# A nanobody against an Actinomycetes response regulator

The starting design is a 126-residue nanobody that lies across the helices and adjoining loops of a response regulator transcription factor from Actinomycetes. All structures and binding effects here are computed, not measured.

Target, possibly one domain of the protein: MGAGRRVIDPELAMSAWEIGDNPLTRREVEVLGLVAAGAETGQIATATNLSVGTVRNYLTTIVNKLGARNRIDALRTARENGWL

Starting nanobody: DVQLVESGGGLVQAGGSLRLSCAASGFIPNVLIEYWGRQAPGKGREWVSGILGRNGRTAYASSVKGRFTISRDNAKNTLYLQMNNLKPEDTALYYCVKLAYYGDDDSPDRRVEEYWGQGTQVTVSS

In silico complex, binder last:
């Protein structure tokens, strides 16, 4: 059981049938995972062999895909669902 | 339940070297990211270095680049951090983390799990 797992209380009935596909691609998980690790955008670009601009585009896409307000909110959302 | 175990920490004088190891107690499939972080007393966690599982590329925090080298030995399932030219500001609890990807890329139910070690203390005296 990884650190991203959480116990969520009294809306269990809704949670029980919200199980769905992971909306993040493998590359998006790699990028978001490095954000979770505390890597800066330049370090992410180096590790993934992408430009800084491309990394920023990935992060924008991830935030939008998850319906998050920002990358911190996206990180929380992904962890709560086991997508990260 | 797989655990990560760090070793190799200790007390060392400034300018010295240490090699940290991170061994997994069991098999972890499809590791996406392996990395070292550190936490100095009274401070938050800080990224140190990582390896991306897909391509083996490495990245380093600017504060350690040129002094630290991350590597892995696939046969031993062990992650290493070689730390050279250590400075008092490198004093911290060093921990390893692995992010594992469950399911194939084509799988609709794929997910990620994080594995954490408890850490190994590195203390650099002036």
């Amino acid at each position: 059981m990884g650190a991203g797992r959480r116990v969520i209380d009294p809306e269990l009935a809704m949670s029980a049938w919200e199980i769905g596909d992971n909306p993040l691609t493998r590359r998006e998980v790699e990028v978001l995972g490095l954000v979770a690790a505390g890597a800066e955008t330049g370090q992410i670009a180096t590790a993934t062999n992408l430009s800084v601009g491309t990394v920023r585009n990935y992060l924008t896409t991830i935030v939008n895909k998850l319906g998050a307000r920002n990358r911190i909110d996206a990180l929380r959302t992904a962890r709560e669902n086991g997508w990260l | 339940d797989v655990q990560l175990v760090e070793s190799g920490g200790g007390l060392v004088q400034a300018g010295g070297s240490l090699r940290l190891s991170c061994a997994a107690s069991g098999f972890i499939p499809n590791v996406l990211i392996e990395y070292w972080g550190r936490q100095a007393p009274g401070k938050g966690r800080e990224w140190v270095s990582g390896i991306l599982g897909r391509n083996g590329r490495t990245a380093y925090a600017s504060s350690v680049k040129g002094r630290f080298t991350i590597s892995r030995d696939n046969a031993k399932n062990t992650l290493y951090l070689q730390m050279n030219n250590l400075k008092p500001e490198d004093t911290a609890l060093y921990y390893c983390v692995k992010l594992a990807y469950y399911g194939d890329d084509d799988s609709p139910d794929r997910r990620v799990e994080e594995y954490w070690g408890q850490g190994t203390q590195v203390t650099v005296s002036s």

Numbering is sequential along each chain, with no antibody scheme. The binder's CDR1 and framework W47 cover the target helix running from R26 to A37. CDR2 reaches target E30 and the stretch from Q43 to N49, while CDR3 meets target N22, R26, R79 and the chain's end. Each trial makes replacements in the incumbent, the best design so far.

## Trial 1: I33F, Y35N

What comes of a larger side chain at 33 and a smaller one at 35, both in CDR1?

Predicted affinity decreases. In the incumbent, I33 rests against target E30, G33 and L34, and Y35 against A37. The variant cannot be placed reliably, so crowding by phenylalanine and lost cover over the alanine are only possibilities.

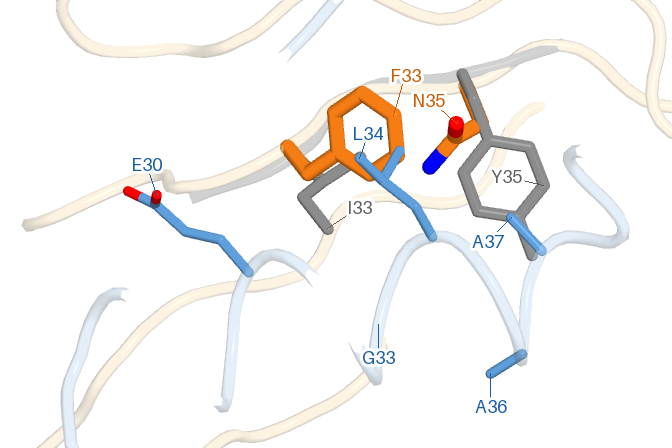
I33F and Y35N overlaid on the earlier pose near target E30, G33, L34 and A37, with old side chains gray, new ones orange and target residues blue. Dashes in these pictures mark polar contacts in a single prediction; the discussion ignores those that don't recur across predictions.

## Trial 2: I33Y, L52Y, L99V, V112M

How does reshaping aliphatic residues in all three CDRs turn out?

The variant is inferior by the score, and its position is uncertain. Tyrosines replace I33 and L52, which both meet target E30, and may be too bulky there. However, L99 grazes target G33 and L84, and V112 touches V29, W83 and L84, so any replacement could be responsible.

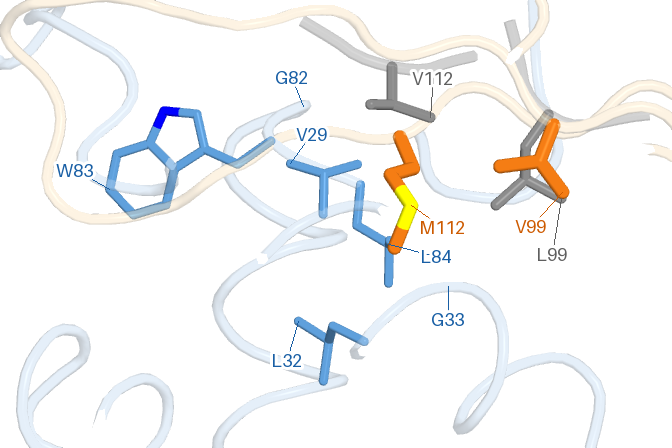
V112M and L99V overlaid on the earlier pose near target V29, G33, W83 and L84.

## Trial 3: R57K, D105Q

What if CDR2 trades arginine for lysine while CDR3 gives up an acid?

The pair is computed to be unfavorable. R57 hydrogen-bonds to the backbone of target T46, and D105 forms a salt bridge with target R26. No dependable structure emerges, but lysine is shorter than arginine, and neutral glutamine cannot form a salt bridge.

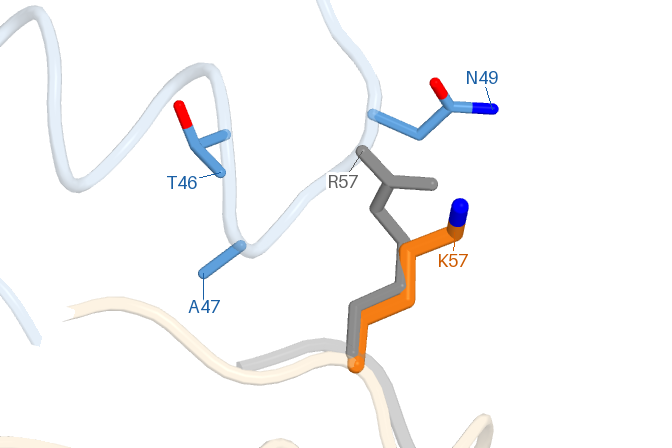
R57K overlaid on the earlier pose near target T46, A47 and N49.

## Trial 4: N55G, Y101R

How does the binder fare with glycine in CDR2 and another arginine in CDR3?

It is less likely to bind, by the model, and has no clear placement. Glycine removes the side chain of N55, which hydrogen-bonds to the backbone of target A47. Y101 lightly touches target R26 and V29, so arginine there might meet repulsion.

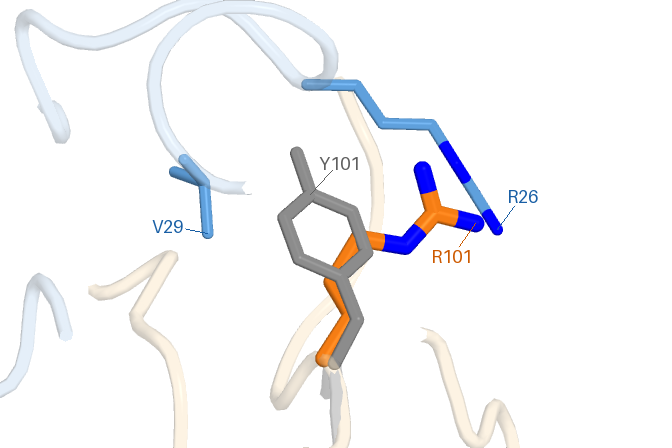
Y101R overlaid on the earlier pose near target R26 and V29.

## Trial 5: Y35K, R54N, D105R, E114R

What does a more positively charged binder do?

It is expected to be a weaker binder. The replacements remove the salt bridges from R54, D105 and E114 to target E30, R26 and R79, respectively, and the Y35 ring beside target A37. Arginines facing arginines are a plausible cause, though the binding mode is unresolved.

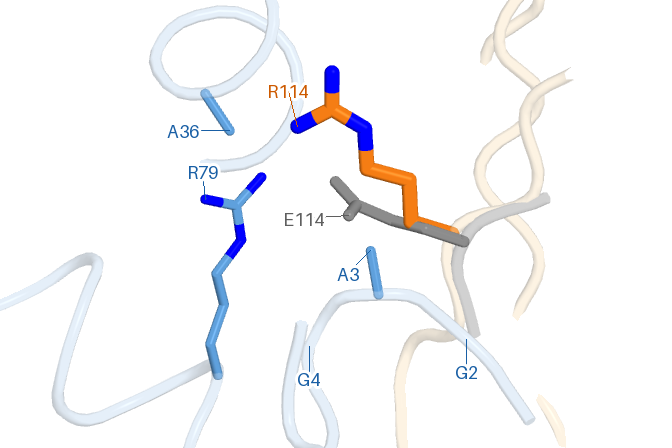
E114R overlaid on the earlier pose near target G2, A3, G4, A36 and R79.

## Trial 6: D109N, R110Y

What happens when neighboring CDR3 residues both become neutral?

Predicted affinity increases, and this variant becomes the incumbent. Y110 keeps the arginine's contact with target N22 and its hydrogen bond to the L24 backbone. It adds bonds to N22 and the backbones of T25 and R26, and takes over V29 from binder V112. N109 just brushes target W17 and D21, where D109 had no lasting contact. The added bonds may explain the gain, but neither replacement is isolated.

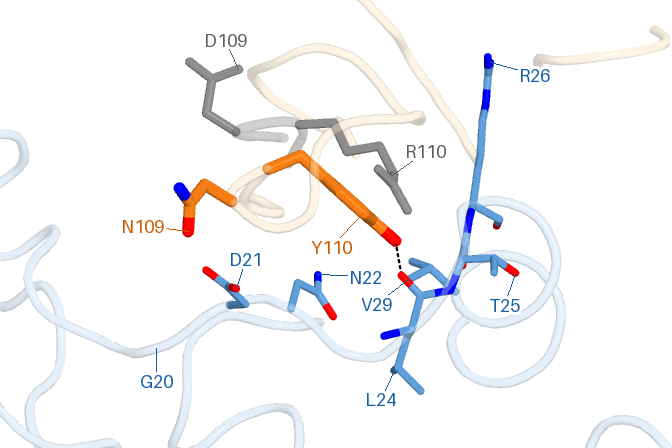
R110Y and D109N near target D21, N22, L24, T25, R26 and V29.

## Trial 7: R57L, P108Y

How do leucine in CDR2 and tyrosine in CDR3 compare with the incumbent?

They are inferior by the score, with no trustworthy arrangement on the target. Leucine cannot reproduce R57's hydrogen bond to target T46. P108 lies against target D21 and bonds backbone to backbone with N22, an alignment that tyrosine might disturb.

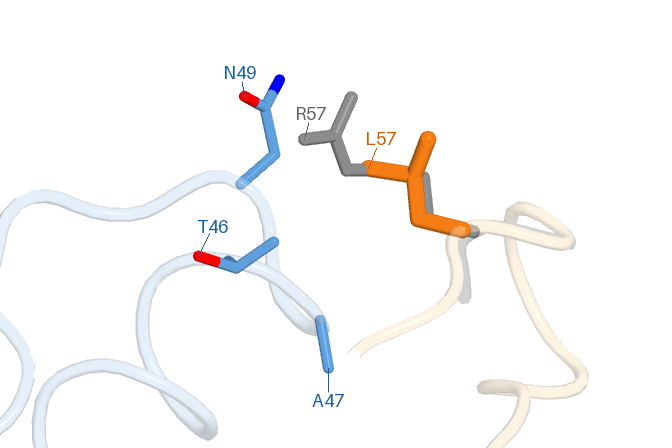
R57L near target T46, A47 and N49.

## Trial 8: D105E, R111Y

What follows from a longer acid and a new aromatic ring in CDR3?

Predicted affinity decreases. D105 pairs with target R26, a charge match that glutamate could retain, and R111 only skims target G82. With the variant's position in doubt, these contacts do not explain the loss.

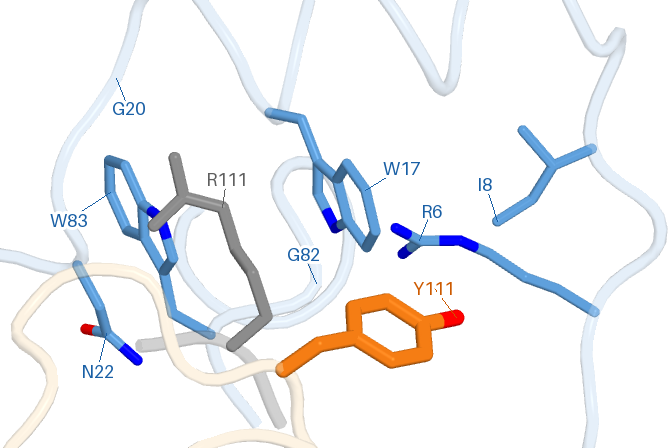
R111Y near target W17, G20, N22, G82 and W83.

## Trial 9: Y101L, Y110L

What is the effect of exchanging two CDR3 tyrosines for leucines?

The exchange is computed to be strongly unfavorable. In the incumbent, Y101 hydrogen-bonds to target R26, and Y110 to the target backbone from L24 to R26. Leucine has no polar group for such bonds, a likely cost, although no reliable complex is available to confirm it.

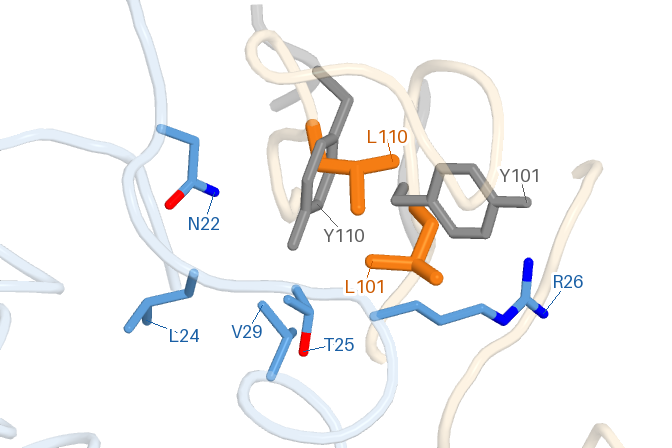
Y110L and Y101L near target N22, L24, T25, R26 and V29.

## Trial 10: Y110R, V112T, E113Y, E114D

How does the end of CDR3 respond to these replacements, including arginine's return at 110?

The variant is superior by the score and becomes the incumbent. R110 retains hydrogen bonds to target N22 and L24 but gives up T25, R26 and V29. T112 keeps valine's backbone bond to target G82, loses W83 and adds a hydrogen bond to the L84 backbone. D114 forms salt bridges with target R6 and R79, where glutamate engaged only R79. Position 113 has no consistent contact before or after. The new polar links may outweigh the losses, but the credit belongs to the group.

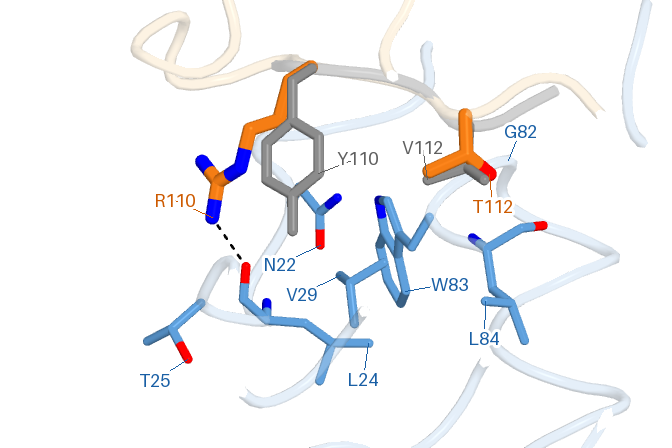
Y110R and V112T near target N22, L24, V29, G82, W83 and L84.

## Trial 11: P108G, D114E

What do glycine at 108 and a return to glutamate at 114 bring to CDR3?

This design is far less likely to bind, by the model, and its placement is unreliable. Glycine may loosen the backbone that P108 presents to target N22. Glutamate may also fit target R6 and R79 less well than the shorter aspartate.

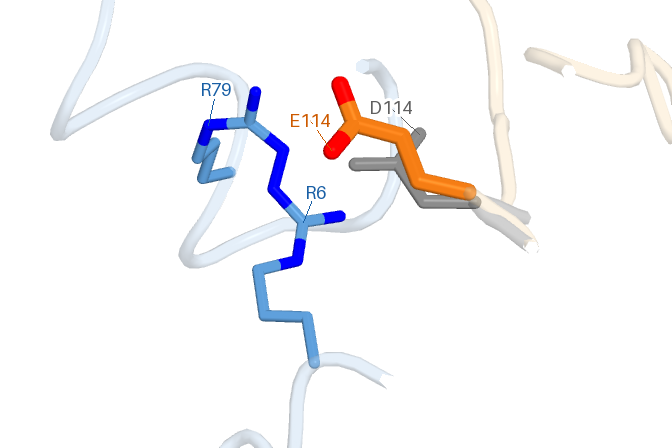
D114E overlaid on the earlier pose near target R6 and R79.

## Trial 12: R54S, P108S

What results from placing serines in CDR2 and CDR3?

Predicted affinity is about unchanged, and the incumbent stays. S54 replaces a salt bridge to target E30 with a hydrogen bond and removes a positive charge beside target R26 and R27. S108 preserves the backbone bond to target N22, but binder R111 loses its bond to target G20. Gains and losses may cancel.

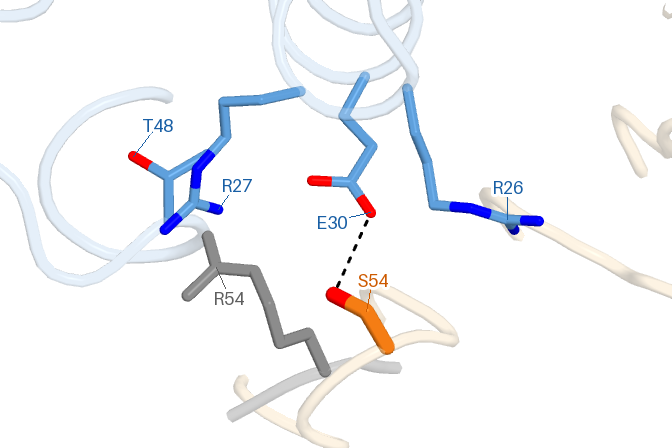
R54S near target R26, R27, E30 and T48.

## Trial 13: I33V, Y35D, L99I, Y101K

How do aliphatic swaps combine with charges in place of tyrosines?

The result is expected to be a much weaker binder, with no settled orientation. Valine offers less surface to target E30, G33 and L34. Aspartate would face nonpolar target A37, and lysine positive R26. L99 makes only slight contact, but no replacement can be singled out.

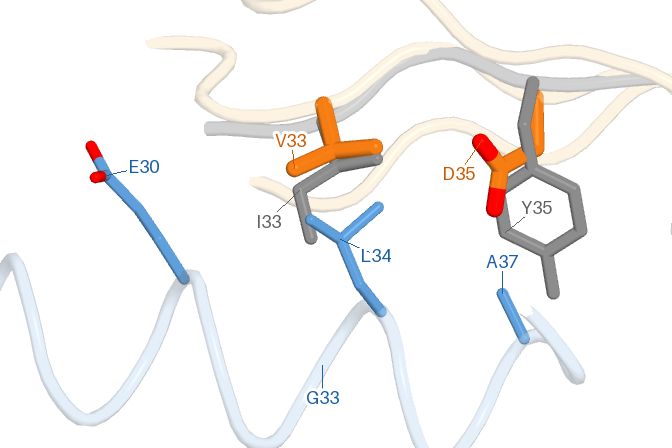
I33V and Y35D overlaid on the earlier pose near target E30, G33, L34 and A37.

## Trial 14: R54S, D106N

What happens when serine at 54 is paired with asparagine in CDR3?

Predicted affinity increases greatly, making this the incumbent. S54 again hydrogen-bonds to target E30 without arginine's charge beside R26 and R27. Neither D106 nor N106 touches the target consistently. Relief of repulsion is plausible, but trial 12 shared R54S and was level, so either P108S masked a benefit or D106N contributes indirectly.

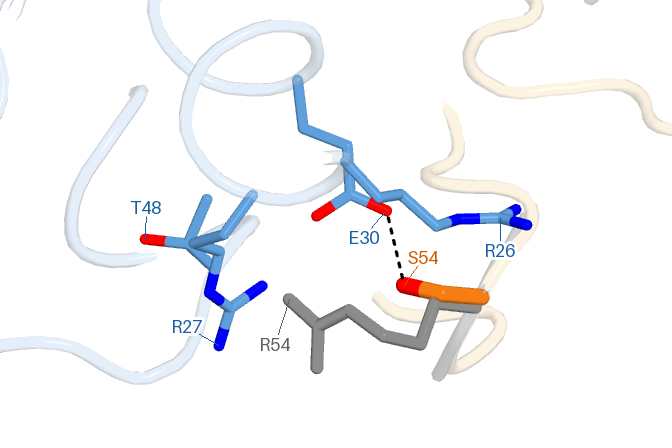
R54S near target R26, R27, E30 and T48.

## Trial 15: L52I, P108D

How do a leucine isomer in CDR2 and an acid in CDR3 fare?

They are far inferior by the score. I52 keeps target E30 but trades T48 for L34 and A47. D108 retains the backbone bond to target N22 while placing a negative charge beside D21. Binder N55 loses its bond to target A47, and R111 loses G20 and W83. Both repulsion and shifted loops may contribute.

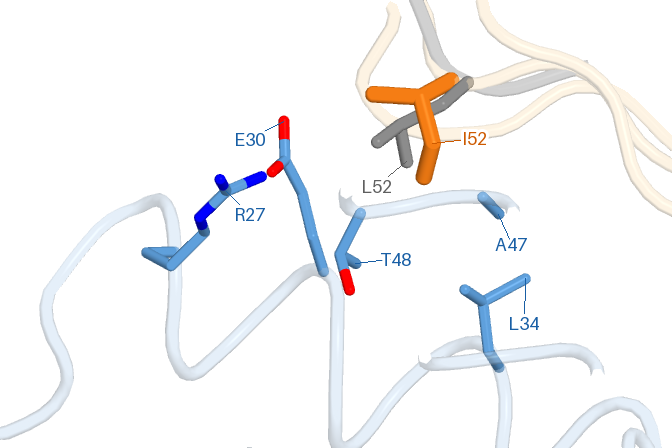
L52I near target E30, L34, A47 and T48.

## Trial 16: S54E, R111Q

What comes of glutamate in CDR2 together with glutamine in CDR3?

Predicted affinity decreases sharply. E54 gains a salt bridge to target R26 but sits near the like charge of E30, which serine hydrogen-bonded. Q111 still touches target G82, yet lacks arginine's bonds to the G20 and N81 backbones and its contact with W83. Binder N55 also releases target A47. New contacts from binder L32 and T112 apparently fail to compensate.

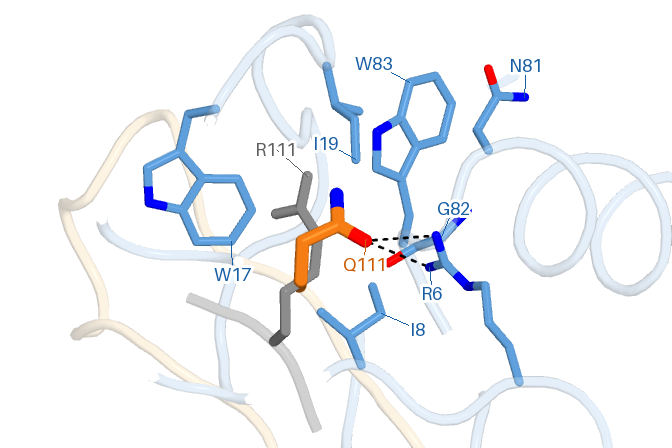
R111Q near target W17, N81, G82 and W83.

## Trial 17: L52F, R111I

What is the effect of phenylalanine in CDR2 and isoleucine in CDR3?

The combination is computed to be highly unfavorable and yields no credible complex. Phenylalanine may crowd L52's place against target E30 and T48. Isoleucine cannot supply R111's side-chain hydrogen bonding to the target backbone.

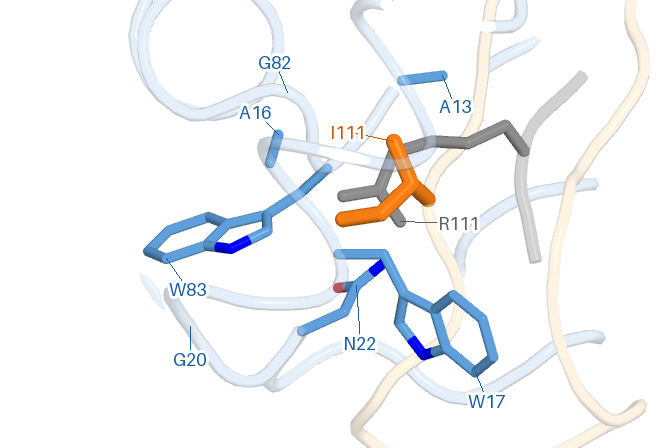
R111I near target W17, G20, G82 and W83.

## Trial 18: N109S, D114Q

How does CDR3 do with serine at 109 and a neutral amide at 114?

The variant is much less likely to bind, by the model. Position 109 remains a marginal contact near target D21. Q114 merely grazes target R6 and L84, without aspartate's salt bridge to R79, and binder R111 loses target G20, N81 and W83. These losses probably outweigh the new contacts made by binder L32, Y101 and T112.

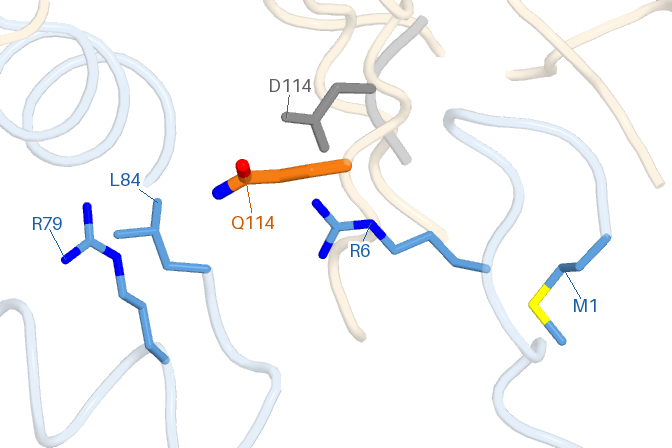
D114Q near target M1, R6, R79 and L84.

## What this target wants from a binder

The best design comes from trial 14 and is far superior to the start by the score, with a confidently predicted interface. It carries R54S, D106N, D109N, V112T, E113Y and E114D.

Final nanobody: DVQLVESGGGLVQAGGSLRLSCAASGFIPNVLIEYWGRQAPGKGREWVSGILGSNGRTAYASSVKGRFTISRDNAKNTLYLQMNNLKPEDTALYYCVKLAYYGDDNSPNRRTYDYWGQGTQVTVSS

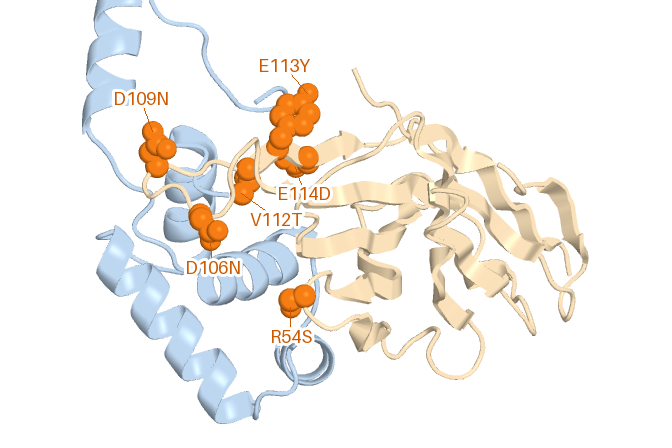
The whole final complex, with the target pale blue, the binder pale orange and side chains that differ from the start as orange spheres.

Every trial combines replacements, so preferences at single positions are inferences. Over the target's helices, the predictions favor keeping the binder's aliphatic I33 and L52 and aromatic Y35 and Y101. W47 and A59 also cover this surface but are untested. In CDR2, they favor a small, neutral hydrogen-bonding residue at 54, between target charges of both signs, with N55 and R57 reaching the target backbone at A47 and T46.

In CDR3, the predictions favor aspartates at 105 and 114, facing target R26 and R79. They also favor hydrogen bonds to the target's loop backbones: P108 and R110 at N22 and L24, R111 at G20 and N81, and T112 at G82 and L84. Tyrosine also serves at 110.

The replacements to avoid, by these predictions, are aromatic rings at 33 or 52, charges at 35 or 101, acids at 54 or 108 beside target acids, loss of the negative charge at 105 or 114, and purely nonpolar side chains at 57, 110 or 111.